The nanobody covered a patch of a bacterial AtuA-related protein made mostly of β-strands, together with a short helical stretch. The patch mixed hydrophobic side chains with polar ones and with glycines, which leave the backbone exposed. All structures and outcomes here were computed, with each effect on binding taken from a computational interface score rather than measured by experiment.

Target sequence: MPKVMLKDVCHARSGDKGDTVNLGLLCYDPADYDWVKQHVTAEAVLKHFAPLAKGPARRFELPNLSAFNFLIEHALDGGVTKALMIDGHGKGYSACLLEMMIDCDVAPKGLASRGHPGQPTGEAA

Starting nanobody: QVKLEESGGGSVQTGGSLRLTCAASGRTDSILVMGWFRQAPGKEREFVSGILLMFGIIGYADSVKGRFTISRDNAKNTVDLQMNSLKPEDTAIYYCAAQLPEDSSAFNDEGAYWGQGTQVTVSS

The two are predicted to dock like this:
Amino acid sequence: MPKVMLKDVCHARSGDKGDTVNLGLLCYDPADYDWVKQHVTAEAVLKHFAPLAKGPARRFELPNLSAFNFLIEHALDGGVTKALMIDGHGKGYSACLLEMMIDCDVAPKGLASRGHPGQPTGEAA
Amino acid sequence: QVKLEESGGGSVQTGGSLRLTCAASGRTDSILVMGWFRQAPGKEREFVSGILLMFGIIGYADSVKGRFTISRDNAKNTVDLQMNSLKPEDTAIYYCAAQLPEDSSAFNDEGAYWGQGTQVTVSS
Repeated sequence: MPKVMLKDVCHARSGDKGDTVNLGLLCYDPADYDWVKQHVTAEAVLKHFAPLAKGPARRFELPNLSAFNFLIEHALDGGVTKALMIDGHGKGYSACLLEMMIDCDVAPKGLASRGHPGQPTGEAA
Repeated sequence: QVKLEESGGGSVQTGGSLRLTCAASGRTDSILVMGWFRQAPGKEREFVSGILLMFGIIGYADSVKGRFTISRDNAKNTVDLQMNSLKPEDTAIYYCAAQLPEDSSAFNDEGAYWGQGTQVTVSS
């Protein structure tokens, strides 16, 4: 059974409004959109951030952008903890998301067809 | 709660350029995605380009890649579509669309807010 790290399939960006964290997740290969949709649910994301975030989490599907947007409520109280979660590159929450390990029956097609987790597929040469 | 107003449409010859602007008003700080769809007579409305506003993540339909450029101005709550190397096949009504968090649908269906549309006509 394959175990896939999300960073190998997507890149992510993060931001916040009050105590809500906003995460954008972009598939490196558009062919992997449905694989990500199946495995990276709002529930999976919230579980990944537990107990740091209490939720709820909502997922917005952006198939025309090969992307998702997540809103995770009650993820921040502000202050020092927020600053430590956001490292010197502004990637604290997005870096955390990308470390998610996914147990799957079938690996994402774009990952299997690429020698490197970049986009677009087949342009490395 | 969100109003979208398109401008910049018109007529141009093949190979020409037009710039469309969509101005948003109302609950603009809640908009997740803005972009453009188009509908030619007798055809279904199709996605042209969109931008996830907070992160600047951009998508283009294959038919416009390399010719069209979407950009935003968050201070003015506008999204522009620069259309270069226009072809007769680009002739359509162009609609601005926006999706908010409370909408239940993807950015390509009835859940989005829509402008009234602006006509783009590309002659041979």

Numbering ran sequentially along each chain, with no antibody scheme applied. At the start, the binder's CDR2 spread across the strands through Leu52, Met54, Phe55 and Ile57. In CDR1, Leu32 and Val33 met the target's Phe60 and Leu62, while framework Phe47 lay against the target's Asn64. Each design was made from the running best and compared with it, and all edits were in the binder.

The first design carried I51G, which removed a CDR2 side chain that only grazed the target's Leu65. It was far inferior by the score, and the complex could not be modelled with confidence. So faint a contact hardly explained the loss. Isoleucine at this position usually points into a nanobody's core, so glycine probably left a cavity and loosened the loop.

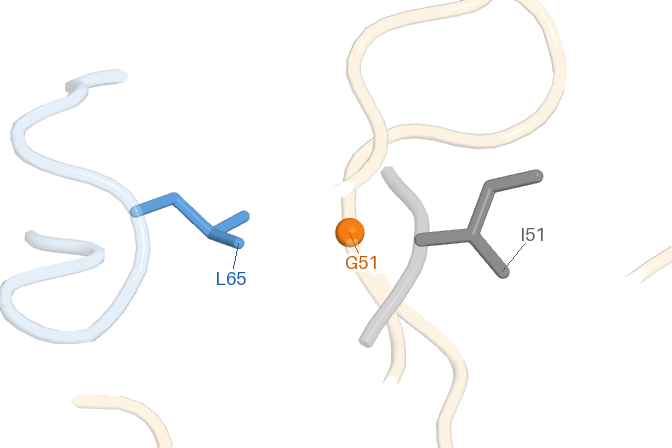
I51G near the target's Leu65, with the old side chain in gray, the new one in orange and target residues in blue. Only one of the repeated predictions is pictured each time, with dashes for its possible hydrogen bonds; a bond that most other predictions lack is treated as absent in the text.

The next design combined G50A and F107E. Gly50 in CDR2 had brushed the target's Leu65, and Phe107 in CDR3 had lightly touched its Glu61, Leu62 and Asn64. The pair was predicted to destabilize the complex greatly, and no reliable binding arrangement emerged. Replacing a ring with a negative charge near Glu61 may have been costly, but the two edits could not be separated.

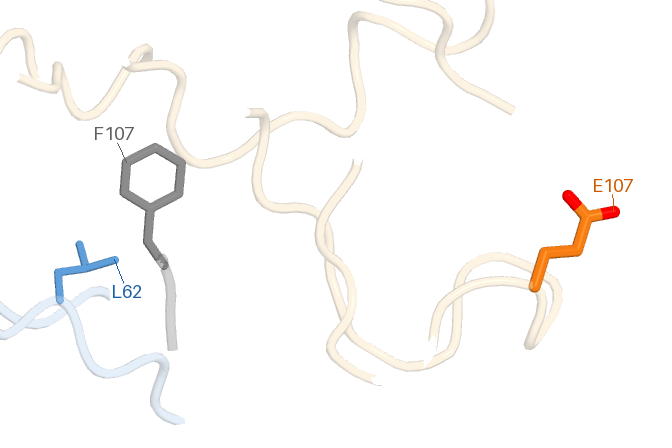
F107E near the target's Leu62, with the variant laid onto the earlier design's pose.

F55W and G59I came together, both in CDR2. Phe55 had rested against the target's Arg13, Ser14, Asn22, Leu23 and Gly24, with a backbone hydrogen bond to Arg13, while Gly59 had skimmed Asn64 and Leu65. By the score this design was much inferior, and its placement was uncertain. Both edits added bulk, so either might have crowded the interface.

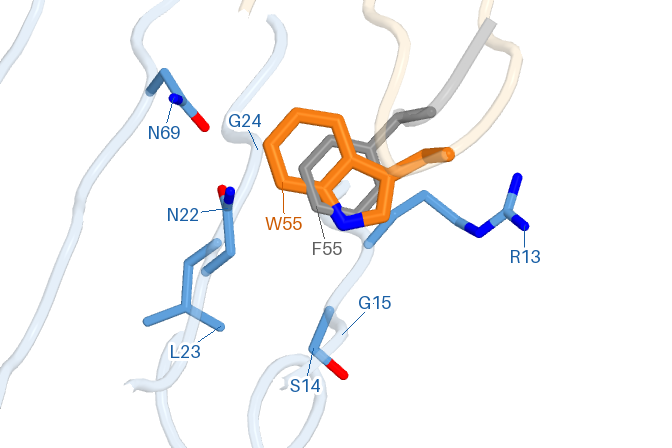
F55W among target residues including Arg13, Ser14, Asn22 and Gly24.

Another design paired G50M, at the glycine beside the target's Leu65, with F55Y, at the ring lying across the strands. The prediction was a plainly destabilized complex. Met50 and the binder's Leu52 now pressed against Leu65, and Tyr55 formed hydrogen bonds with the target's Asn22 and the backbone of Asn22 and Gly24. However, position 55 lost its backbone bond to Arg13 and its contact with Leu23, Val33 left the target's Leu62, and Leu52 left its Asn69. The new interactions apparently did not repay the disturbed packing.

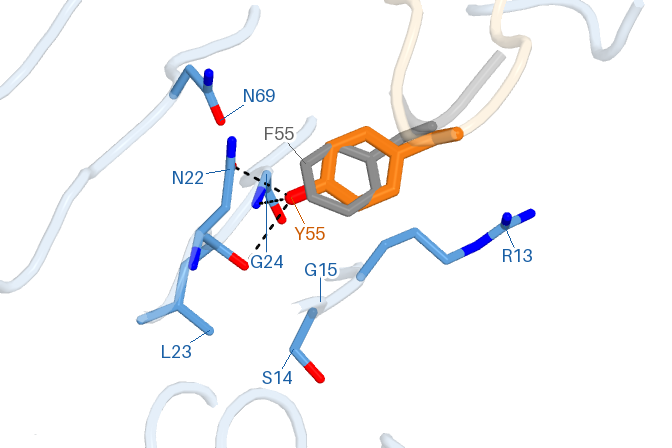
F55Y with the target's Arg13, Ser14, Asn22, Gly24 and their neighbours.

A106F enlarged a CDR3 alanine that had only just reached the target's Glu61. The result was far inferior by the score. The new ring found no lasting partner on the target, and the contacts did not explain the drop. A large hydrophobic group may have disturbed the loop's shape.

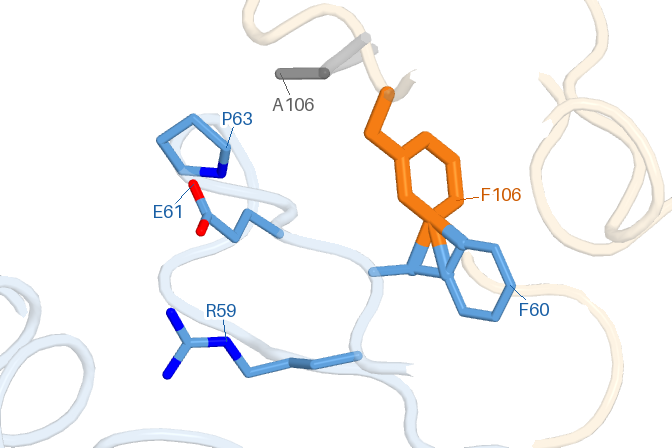
A106F beside the target's Arg59, Phe60, Glu61 and Pro63.

F55Y was then made alone, adding a hydroxyl to the ring that covered the target's Arg13, Ser14 and Asn22 to Gly24. This edit was predicted to destabilize the complex severely, leaving no trustworthy model of it. The site probably fitted phenylalanine too closely to take a polar extension without rearranging. The penalty had been smaller alongside G50M, which suggested that methionine partly compensated in that setting.

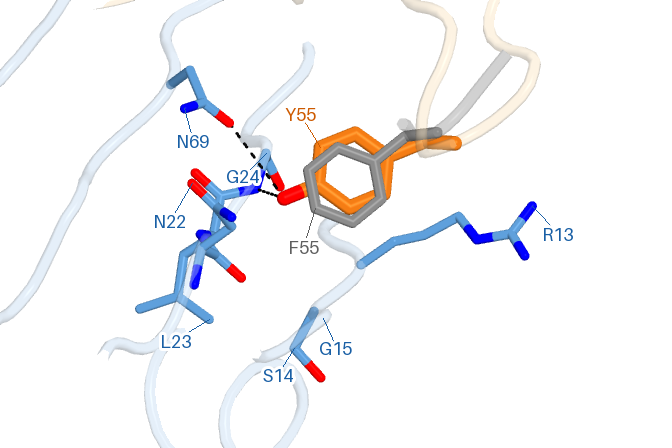
F55Y in the site formed by the target's Arg13, Ser14, Gly15, Asn22, Leu23, Gly24 and Asn69.

G59E put an acidic side chain where glycine had skimmed the target's Asn64 and Leu65. The score rated it much inferior, and the binder could not be placed reliably. Since the design containing isoleucine here had also suffered, lack of room was a plausible common cause, although only glutamate was tested alone.

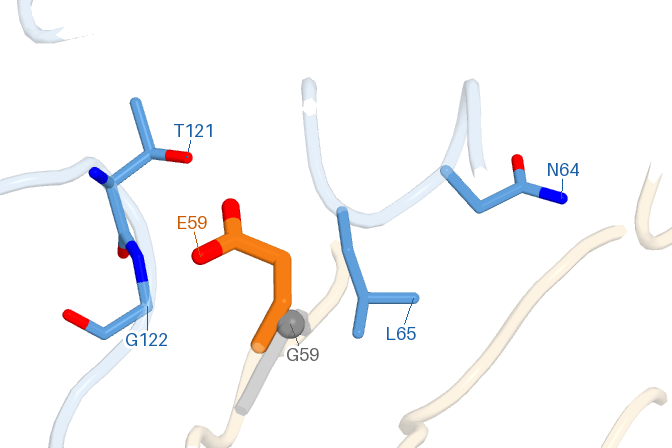
G59E near the target's Asn64, Leu65, Thr121 and Gly122.

V33M in CDR1 and L52F in CDR2 enlarged residues that both leaned on the target's Leu62, with Leu52 also meeting Asn69. A large destabilization was predicted, and the modelled arrangement was doubtful. The edits kept the surface hydrophobic but may have overfilled the space around Leu62. Neither could be blamed individually.

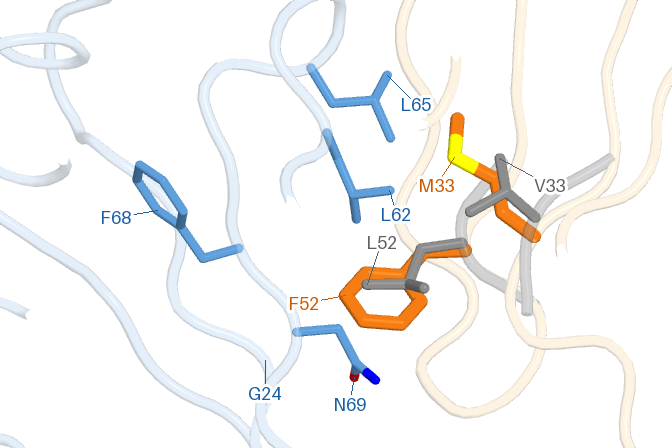
L52F and V33M near the target's Leu62, Leu65, Phe68 and Asn69.

L52N exchanged the leucine lying against the target's Leu62 and Asn69 for a polar residue of similar size. This design was far inferior by the score and gave no dependable model of the complex. An amide is costly to bury against a leucine unless it finds hydrogen-bond partners. Taken with the phenylalanine design, the result suggested that both the hydrophobicity and the shape of Leu52 mattered.

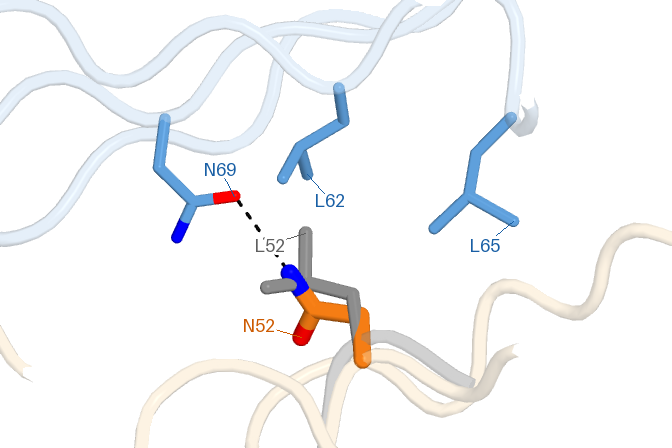
L52N beside the target's Leu62, Leu65 and Asn69.

I57M and F107Y altered the CDR2 isoleucine resting on the target's Leu26 and the CDR3 ring at the edge of Glu61, Leu62 and Asn64. Together they were predicted to destabilize the complex strongly, and the binder's position became uncertain. Methionine is more flexible than isoleucine and tyrosine more polar than phenylalanine, and either difference might have spoiled the fit.

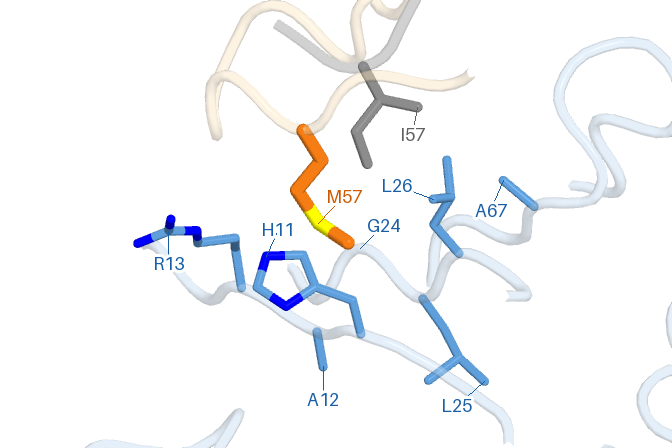
I57M with target residues including Arg13, Gly24, Leu26 and Ala67.

P101I replaced a CDR3 proline that had made glancing contact with the target's Arg58, Phe60 and Leu71. The design was plainly superior by the score and became the running best. Ile101 made a backbone hydrogen bond to Arg58 and nestled against Phe60 and Leu71, while the binder's Leu32 gained contact with the target's Asn69. Proline restricts the backbone and has no amide hydrogen to donate. Its replacement probably freed the loop to bond with the strand, while supplying a side chain suited to the hydrophobic neighbours.

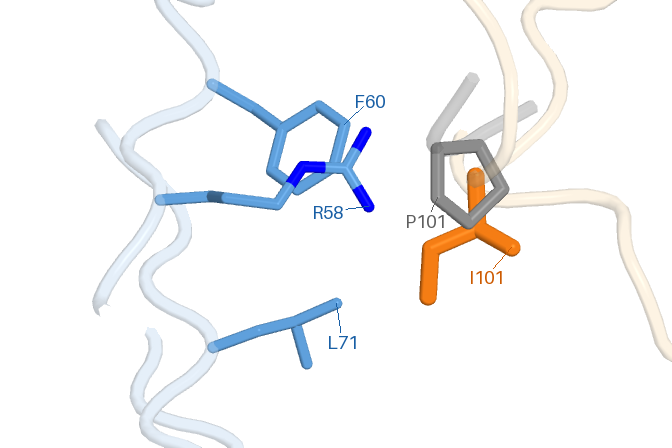
P101I beside the target's Arg58, Phe60 and Leu71.

With Ile101 in place, F107K and N108P changed adjacent CDR3 residues. Phe107 had lightly met the target's Glu61, Leu62 and Asn64, whereas Asn108 had no consistent partner. The predicted destabilization was large, and no convincing complex was obtained. Losing the ring or constraining the backbone with proline could each have reshaped the loop.

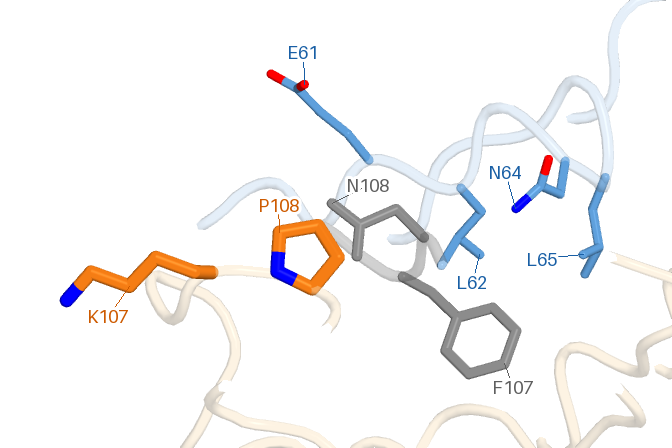
F107K and N108P near the target's Glu61, Leu62, Asn64 and Leu65, with the variant laid onto the earlier design's pose.

F55Y was next joined by I58M. Phe55 still lay over the target's Arg13, Ser14 and Asn22 to Gly24, and its CDR2 neighbour Ile58 grazed Leu65. The design proved much inferior by the score, with an unreliable placement. This agreed with the result for tyrosine alone and revealed little about Met58.

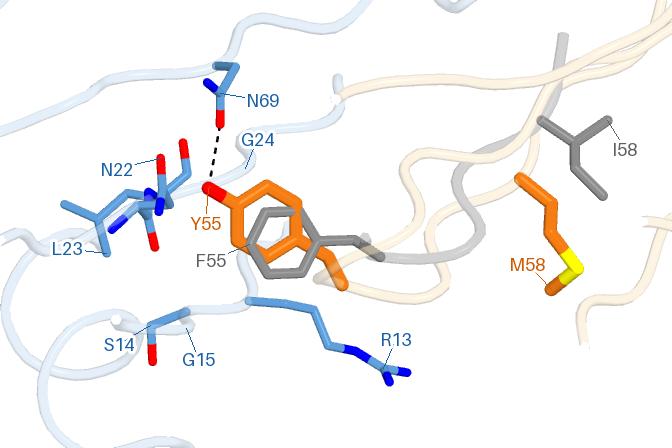
F55Y among target residues including Arg13, Asn22, Leu23 and Gly24.

I57L shifted the branch point of the side chain resting on the target's Leu26, and D109R reversed the charge of a CDR3 residue with no persistent target contact. The combination was predicted to destabilize the complex greatly, and its geometry remained unresolved. Both designs that replaced Ile57 had now fared badly, hinting that its shape mattered, but each had carried a second edit.

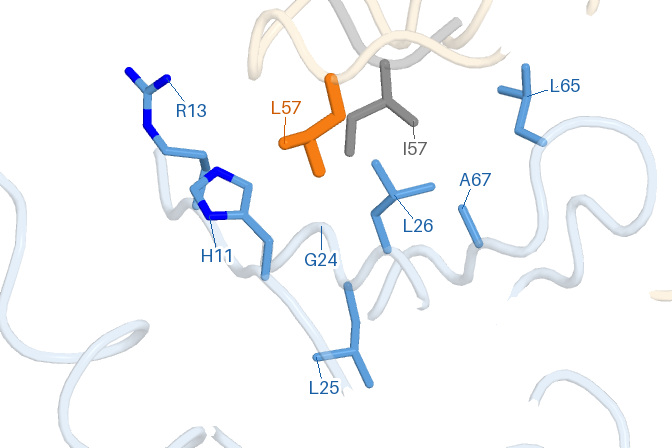
I57L near the target's Arg13, Gly24, Leu26, Leu65 and Ala67.

A106T and D109A both lay in CDR3, where Ala106 had just reached the target's Glu61 and Asp109 had held no regular contact. By the score the pair was plainly superior, and both edits joined P101I in the running best. Neither new residue touched the target consistently. Ile101 even lost its contact with the target's Leu71, and the binder's Ser105 lost a backbone hydrogen bond with Glu61. The contacts therefore did not explain the gain. A change in loop shape or reduced negative charge might have helped, but neither edit could be credited alone.

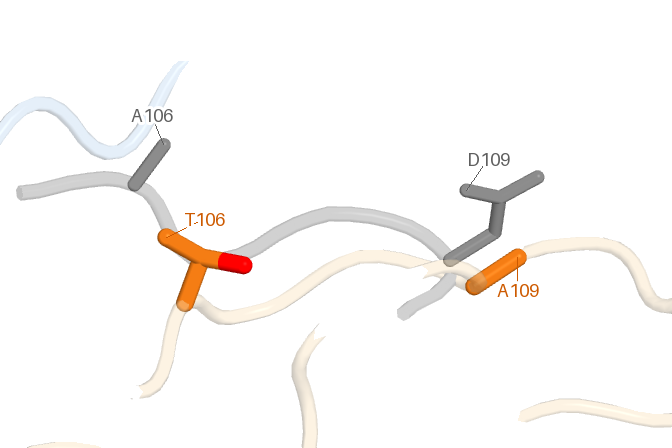
A106T and D109A, with the old binder laid onto the new pose and no target residue close enough to be drawn.

G50N and D103G followed, at the CDR2 glycine brushing the target's Leu65 and a CDR3 aspartate grazing its Arg58. A large destabilization of the complex was predicted. Asn50 settled against Leu65, and Gly103 still only skimmed Arg58. The binder's Ser105 and Thr106 gained hydrogen bonds to the target's Glu61, but Phe107 lost a backbone bond to Asn64. Placing an amide against leucine, or removing an acid near arginine, could have outweighed the new bonds.

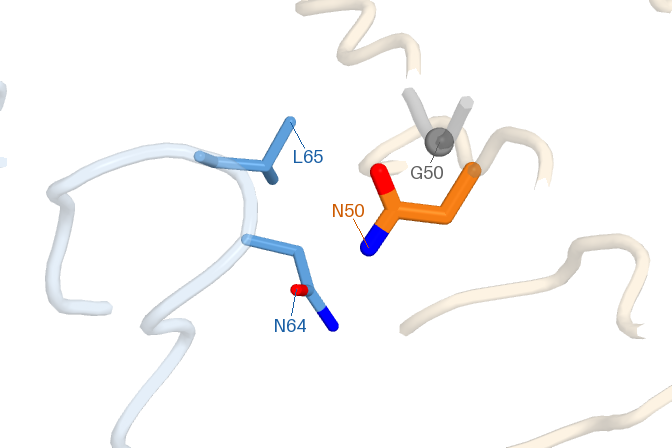
G50N beside the target's Asn64 and Leu65.

L32P changed the CDR1 leucine that lay against the target's Phe60 and Asn69. This design was plainly inferior by the score. Pro32 left Phe60 and kept only a faint contact with Asn69, while the binder's Gln99 came against Phe60. Again Ser105 and Thr106 bonded to the target's Glu61, and Phe107 lost its bond to Asn64. Proline probably lacked the reach to cover the aromatic ring as leucine had.

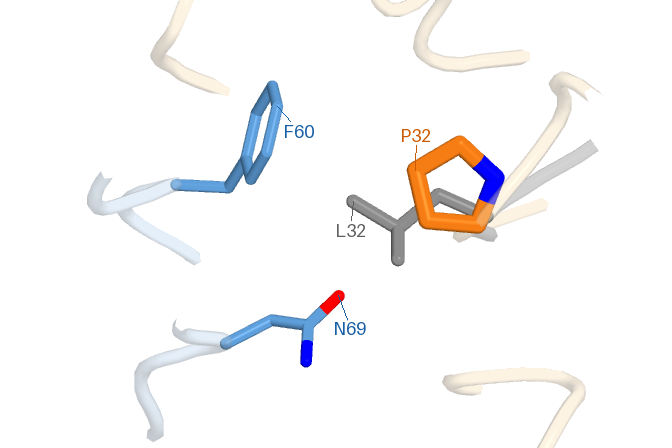
L32P beside the target's Phe60 and Asn69.

The best design overall carried P101I, A106T and D109A. It was far superior to the start by the score, and its interface was predicted with confidence.

Final nanobody: QVKLEESGGGSVQTGGSLRLTCAASGRTDSILVMGWFRQAPGKEREFVSGILLMFGIIGYADSVKGRFTISRDNAKNTVDLQMNSLKPEDTAIYYCAAQLIEDSSTFNAEGAYWGQGTQVTVSS

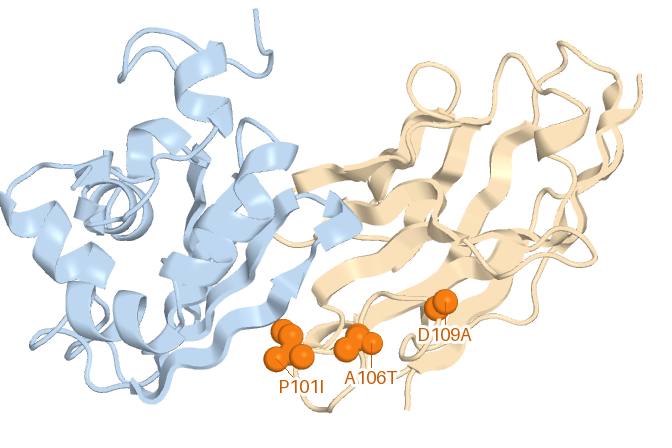
The whole final complex, with the target in pale blue, the binder in pale orange and the side chains that differ from the start as orange spheres.

The predictions favored a closely fitted, mostly hydrophobic binder surface supported by backbone hydrogen bonds. They preferred phenylalanine at binder position 55, over the target's Arg13, Ser14 and Asn22 to Gly24, and leucine at 52, against Leu62 and Asn69. Leucine also suited position 32, where it covered the target's Phe60. The binder's Val33 on Leu62, Phe47 on Asn64, Met54 on Gly15 and Asn22, and Ile57 on Gly24 and Leu26 completed the packing, although none was tested singly.

In CDR3, the predictions favored isoleucine over proline at 101, where the backbone bond to the target's Arg58 persisted into the final design. Phe107 supplied another backbone bond, to Asn64, and Thr106 and Ala109 were favored as a pair. The predictions weighed against a hydroxyl on the ring at 55, a polar side chain at 52, proline at 32, a bulky ring at 106, glutamate in place of Gly59, and removal of the Ile51 side chain. Extra hydrogen bonds did not by themselves improve predicted binding, and even residues with little target contact could strongly affect it.